# A nanobody interface with prophage PssSM-03

The starting design is a nanobody that rests its three binding loops (CDR1, CDR2 and CDR3) and part of its framework against a protein from prophage PssSM-03 of Gammaproteobacteria.

Target sequence: MSKPFDMTLFLSGVLTGSKATQQRHLRQARVMQAVIQQRWQRDNPWTWQLKHVRWFLTQHLKDHSDATRYYYRLTALLIWKRLGSGQGLLI

Starting nanobody: EVQLVESGGGLVQPGRSLTLSCAASGFTVSDAIMGWYRQAPGKQRELVAAIFETLTGYADSVKGRFTISRDNAKNSIYLQMNSLRPEDTALYYCAADIRGSSKSYWGQGTQVTVSS

Predicted complex (target, then binder):
């Protein structure tokens, strides 16, 4: 049985901080998932490239506060940490 | 075809132990983020434990009592459940986020009932 890609399982083990902080990261990761899927047709982080995340942070969030962009940047770093890339996320 | 098959559920007394197994086919468990979820009647499904490479994670309610493990030779994961409590009663699911896959995969679940 298969279902839409589960961001909770994907980020398990890399989330830190309070329950509220972890829930914020999950909520923001799901927003990124939906927005990047709508714009780029990439519905899970295994298929994301740097340009997709950079577009999200710089263009999709361009009219949001600096604090909002900062928290989304932290979520993006956790996603990249989970991906285990030897090259990492160079934002 | 990706399949996840849970086993090892049953009726046990409080304070006892039980080991759940999840046999995977159609992918290699070391290529996936593997997890155990549970759902009690009338409650939301919750992630209980997860494993990927050397990293493990647990729900606060089970830390110190439950242990997730992986056996790559048997292409399986396990959940060792110690000091079982009535609130651990639930349907337990194995789940996988496979590297490169656009979907998450789920087993059909194995029932654990903790009761006098």
């Amino acid at each position: 049985m298969s279902k839409p890609f589960d961001m909770t399982l994907f980020l398990s083990g890399v989330l830190t901080g309070s329950k509220a902080t972890q829930q914020r990261h999950l909520r923001q990761a799901r927003v990124m998932q939906a927005v990047i899927q709508q714009r780029w047709q990439r519905d899970n982080p295994w298929t994301w490239q740097l340009k997709h995340v950079r577009w999200f942070l710089t263009q999709h969030l361009k009219d949001h506060s600096d604090a909002t962009r900062y928290y989304y940047r932290l979520t993006a770093l956790l996603i990249w940490k989970r991906l285990g890339s030897g090259q990492g996320l160079l934002i | 075809e990706v399949q996840l098959v849970e086993s090892g559920g049953g009726l046990v007394q409080p304070g006892r132990s039980l080991t759940l197994s999840c046999a995977a086919s159609g992918f290699t468990v070391s290529d996936a983020i593997m997890g155990w979820y549970r759902q009690a009647p009338g409650k939301q499904r919750e992630l209980v434990a997860a494993i990927f490479e050397t990293l493990t994670g647990y729900a606060d309610s089970v830390k110190g009592r439950f242990t997730i493990s992986r056996d790559n030779a048997k292409n399986s994961i396990y959940l060792q459940m110690n000091s079982l409590r009535p609130e651990d009663t639930a349907l337990y699911y194995c789940a996988a986020d496979i590297r490169g896959s656009s979907k998450s995969y789920w087993g059909q679940g194995t029932q654990v009932t903790v009761s006098s």

Numbering is sequential along each chain, not by antibody convention, and residues are the binder's unless marked as the target's.

CDR3 and the adjoining Trp106 run along the target's N-terminal segment, while Arg99 leans on target Trp46. Ile33 in CDR1 meets target Leu9, Phe10 and Arg82. In the framework, Tyr37 hydrogen-bonds to target Asp6 and Leu47 touches target Thr8.

Each candidate makes one or two swaps in the running best and is compared with it. All structures and effects come from computation, with none measured by experiment.

## CDR2 and the neighbouring loops

What comes of swapping phenylalanine 52 to tyrosine and leucine 55 to arginine? In CDR2, Phe52 rests against target Arg82, and Leu55 grazes target Gly13, Val14 and Arg82.

Result: Predicted affinity increases, and both swaps enter the running best. Tyr52 keeps the contact with target Arg82. Arg55 hydrogen-bonds to the backbone of target Gly13, though it approaches the like charges of target Lys81 and Arg82, and the Ser101 backbone gains a bond to target Asn44. The added bonds may outweigh the repulsion, but neither swap can be credited alone.

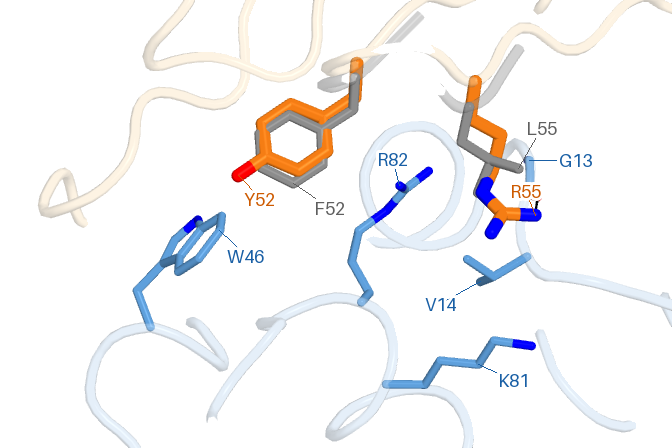
Phenylalanine 52 to tyrosine and leucine 55 to arginine, with old side chains gray, new ones orange, and target Gly13, Val14, Trp46, Lys81 and Arg82 blue. Dashes in these pictures mark polar contacts in a single prediction; the text follows the consensus of the predictions, so the two can differ.

How does isoleucine 98 to proline fare? This CDR3 residue only brushes target Trp46.

Result: Predicted affinity decreases sharply, and no reliable bound arrangement emerges. Proline restricts the backbone and lacks an amide hydrogen, so it may distort the loop.

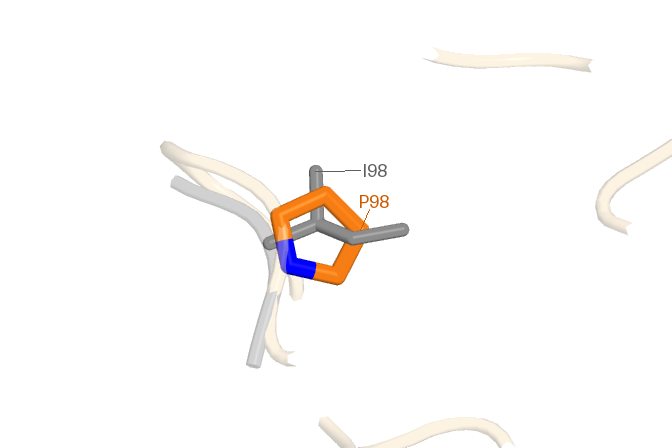
Isoleucine 98 to proline, overlaid on the earlier design's pose.

What about glycine 35 to aspartate, at a CDR1 position that lightly touches target Leu9?

Result: The swap is predicted to impair binding, and the nanobody's placement becomes uncertain. A charged group probably fits poorly beside a leucine, where there was no side chain before.

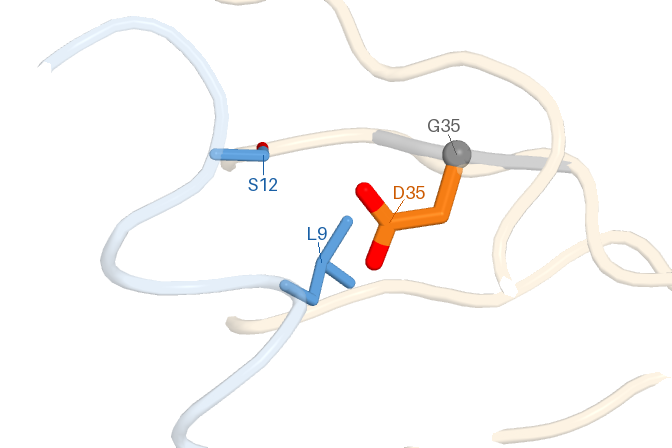
Glycine 35 to aspartate on the earlier pose, near target Leu9 and Ser12.

What does tyrosine 52 to leucine do, where the ring lies against target Arg82?

Result: Predicted affinity decreases, with no dependable complex to inspect. A flat ring, whether phenylalanine or tyrosine, may suit arginine better than a branched chain does.

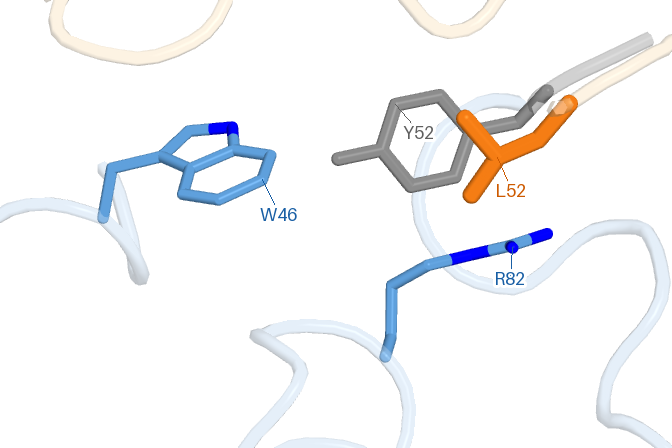
Tyrosine 52 to leucine, with target Trp46 and Arg82.

How does serine 104 to phenylalanine affect the design? In CDR3, Ser104 pairs its backbone with that of target Lys3 and hydrogen-bonds to the backbone of target Asp6.

Result: This candidate is predicted to impair binding severely and cannot be placed reliably. The ring removes the hydroxyl and probably crowds the closely paired chains.

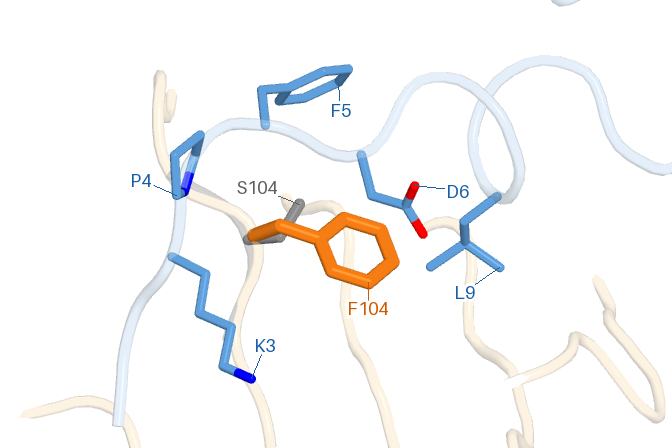
Serine 104 to phenylalanine on the earlier pose, beside target Lys3, Pro4, Phe5 and Asp6.

What follows from glycine 57 to threonine? Gly57, in CDR2, has no lasting contact with the target.

Result: Predicted affinity increases, and Thr57 is carried forward. It settles against target Ser12 and Gly13, apparently filling unused space beside that loop. Ser104 also gains contact with target Phe5, and Arg55 is no longer close to target Lys81.

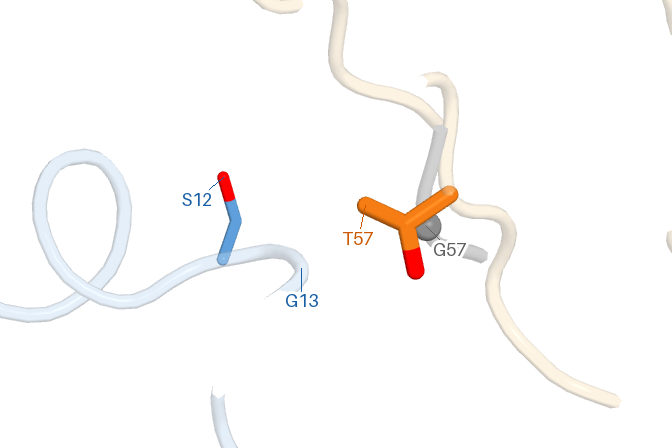
Glycine 57 to threonine, with target Ser12 and Gly13.

What happens with arginine 55 to leucine plus arginine 99 to isoleucine? Arg55 touches target Gly13 and bonds to its backbone, while Arg99 lies against target Trp46.

Result: A large decrease in predicted affinity follows, leaving no trustworthy pose. Losing either arginine's contacts could be responsible, and the pair does not separate them.

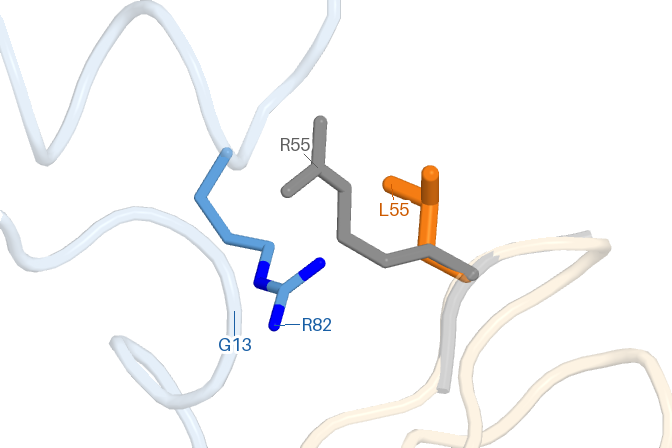
Arginine 55 to leucine on the earlier pose, with target Gly13 and Arg82.

## CDR3 along the target's N-terminal segment

What is the effect of serine 104 to alanine? The serine now touches target Phe5 as well as bonding to the backbone at target Lys3 and Asp6.

Result: Predicted affinity decreases greatly, and the binding arrangement is unresolved. Alanine adds no bulk, which suggests that the hydroxyl itself matters.

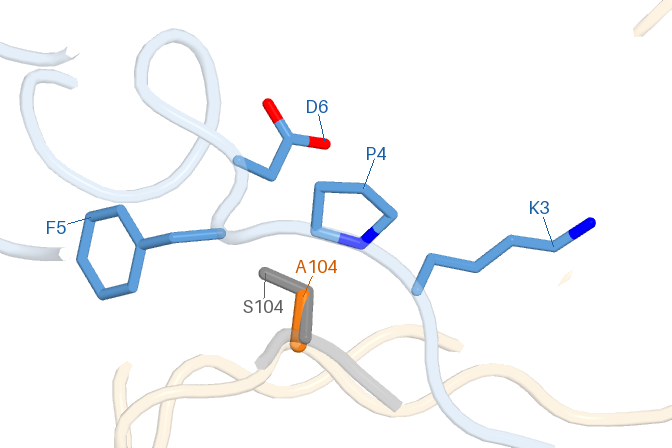
Serine 104 to alanine, with target Lys3, Pro4, Phe5 and Asp6.

And serine 104 to aspartate, starting from those same contacts?

Result: This too is predicted to impair binding severely, with no credible pose. Serine can donate a hydrogen bond as well as accept one, whereas aspartate only accepts, and its charge may be costly to bury.

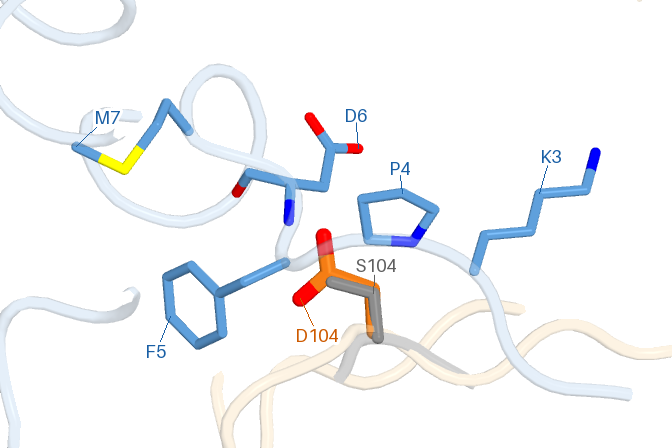
Serine 104 to aspartate on the earlier pose, along target Lys3 through Met7.

What do arginine 99 to isoleucine and serine 104 to glutamine do together? Arg99 contacts target Trp46, and Ser104 contacts target Lys3, Phe5 and Asp6.

Result: Predicted affinity decreases, and the nanobody shifts. Gln104 touches target Phe5 and bonds to the backbone of target Asp6, but loses the pairing with target Lys3. Ile99 only skims target Arg82. Ile33 trades target Leu9 and Phe10 for target Gly13, and Tyr52 leaves target Arg82, although Tyr37 gains contact with target Asp6 and Leu9. The longer glutamine may push the chains out of register, but either swap could contribute.

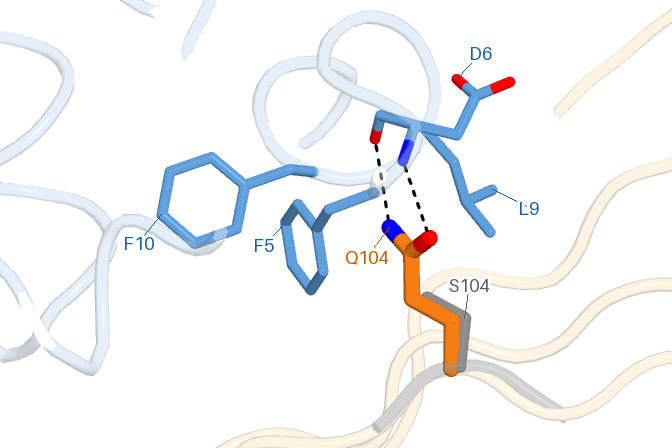
Serine 104 to glutamine, with the old binder laid onto the new pose beside target Phe5, Asp6, Leu9 and Phe10.

## Around target Leu9 and Trp46

How does the design respond to methionine 34 to glutamine? Met34, in CDR1, scarcely reaches target Leu9.

Result: Predicted affinity is about the same, so the running best stands. Gln34 is just as peripheral, which may explain the tolerance. Arg55 loses its bond to the backbone of target Gly13 without evident cost.

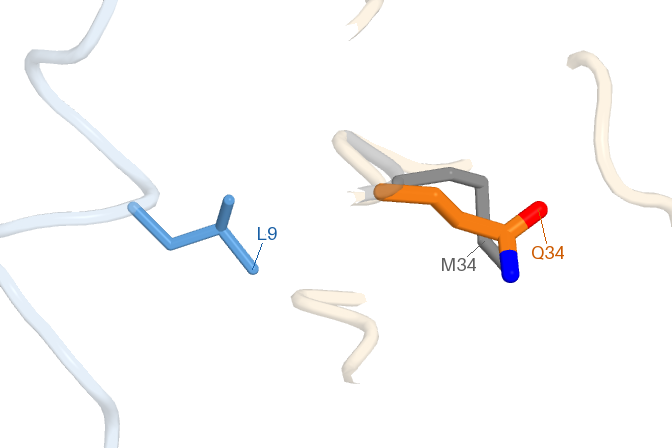
Methionine 34 to glutamine, with target Leu9.

What about isoleucine 98 to glutamine, at the position that brushes target Trp46?

Result: Predicted binding hardly changes, and Ile98 stays. Gln98 grazes target Phe5 and Trp46, and the Arg55 bond again disappears. Tolerance of glutamine supports the idea that proline's problem lies in the backbone.

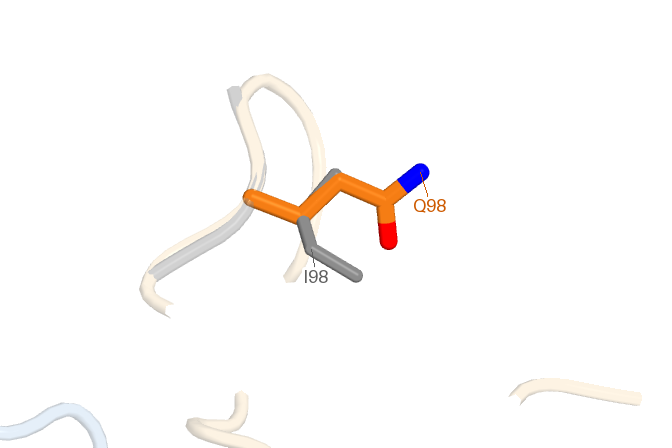
Isoleucine 98 to glutamine in close-up.

What does aspartate 97 to leucine do? In CDR3, Asp97 sits against target Phe5 and Leu9 and hydrogen-bonds to the backbone of target Phe10.

Result: Predicted affinity increases greatly, making this the running best. Leu97 nestles against target Phe5, Leu9 and Phe10. These oily side chains probably favor a nonpolar partner over a buried charge, even at the price of a hydrogen bond.

The backbones of Ile98 and Ser101 also gain bonds to target Trp46. Meanwhile Ser101 releases target Asn44, Ser104 loses its contacts with target Phe5 and Asp6, and Arg55 again nears target Lys81.

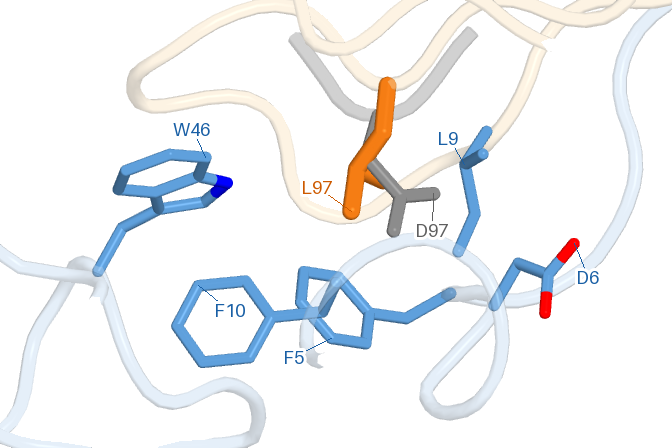
Aspartate 97 to leucine, with target Phe5, Asp6, Leu9, Phe10 and Trp46.

How does threonine 57 to valine compare, where the threonine meets target Ser12 and Gly13?

Result: Predicted affinity holds level, and Thr57 is retained. The similarly shaped valine makes the same contacts, so shape seems to matter more than the hydroxyl.

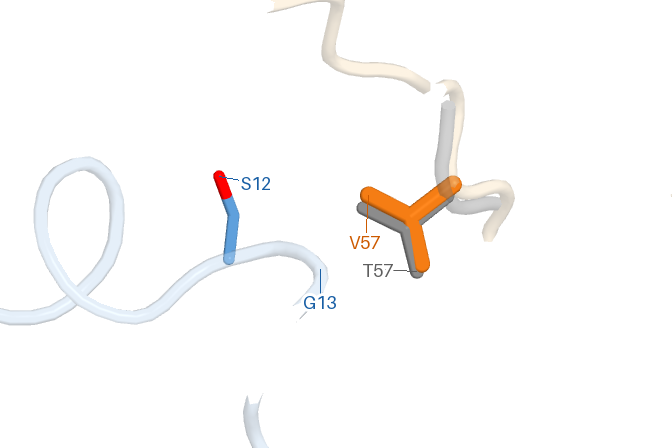
Threonine 57 to valine, with target Ser12 and Gly13.

What comes of leucine 97 to valine, amid target Phe5, Leu9 and Phe10?

Result: There is little change in predicted affinity, and Leu97 remains. Val97 keeps those partners and adds target Asp6 and Trp46, while Arg99 bonds to the backbone of target Leu83. The extra contacts bring no clear gain, suggesting that nonpolar character is the main need.

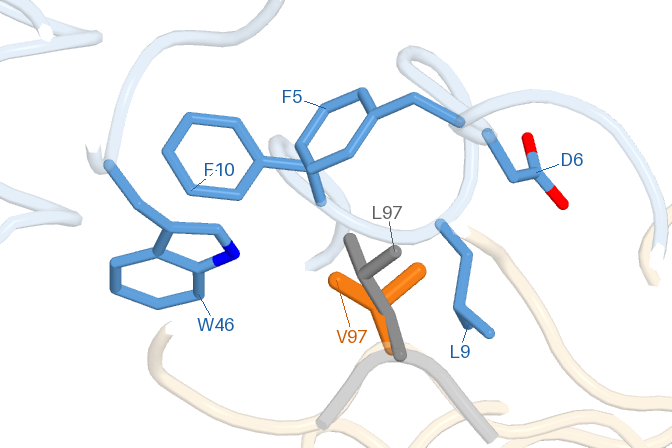
Leucine 97 to valine, with target Phe5, Asp6, Leu9, Phe10 and Trp46.

## The tip of CDR3

What happens with glycine 100 to methionine and serine 102 to tryptophan? Gly100 lightly touches target Trp46, and Ser102 skims target Pro4, Phe5, Asp43 and Asn44.

Result: The pair is predicted to impair binding greatly. Met100 reaches target Thr47, Trp102 meets target Asp43, and Asp60 forms a salt bridge with target Lys19. Ser101 bonds to target Asn44 again, but the backbone bonds to target Trp46 vanish, and Ile33 leaves target Arg82. Added bulk or the loss of glycine's flexibility may reshape the turn, though neither swap is tested alone.

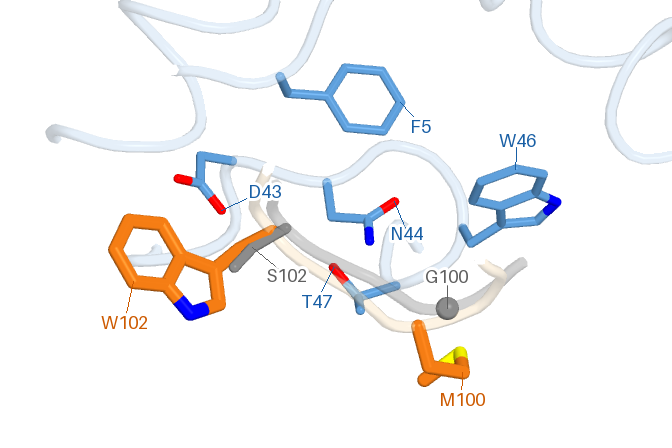
Glycine 100 to methionine and serine 102 to tryptophan, with target Asp43, Asn44, Trp46 and Thr47.

How does lysine 103 to leucine fare, where the lysine rests on target Ser2?

Result: Predicted affinity is essentially unchanged, and the swap is not kept. Leu103 makes the same contact, so the charge appears dispensable.

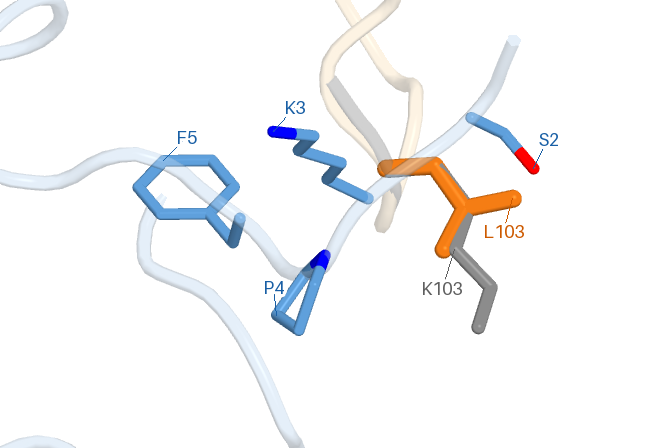
Lysine 103 to leucine, with target Ser2, Lys3, Pro4 and Phe5.

## The whole interface

The best design carries phenylalanine 52 to tyrosine, leucine 55 to arginine, glycine 57 to threonine and aspartate 97 to leucine. Its predicted affinity is far above that of the starting design, and its interface is modelled with confidence.

Final nanobody: EVQLVESGGGLVQPGRSLTLSCAASGFTVSDAIMGWYRQAPGKQRELVAAIYETRTTYADSVKGRFTISRDNAKNSIYLQMNSLRPEDTALYYCAALIRGSSKSYWGQGTQVTVSS

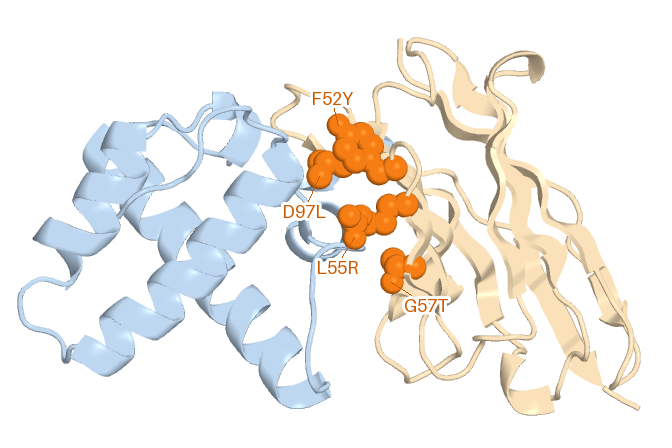
The final complex, with the target pale blue, the binder pale orange and side chains that differ from the start as orange spheres.

What does this target want from a binder? The predictions favor a nonpolar side chain at position 97, leucine or valine, joining Ile33 on the patch formed by target Phe5, Leu9 and Phe10. In CDR2 they favor an aromatic ring at 52 against target Arg82 and a small branched residue at 57 against target Ser12 and Gly13. The separate value of Arg55 and Arg99 remains uncertain.

They also favor a CDR3 shape that lets its backbone bond to target Trp46 and Lys3. Serine is preferred at 104, where it finally bonds to the backbone of target Lys3 and Pro4, although its alternatives are tested only alongside Asp97. Positions 34 and 98 tolerate glutamine, and 103 tolerates leucine. The predictions argue against proline at 98, aspartate at 35 or 97 beside the oily patch, and bulky residues at 100 and 102 together.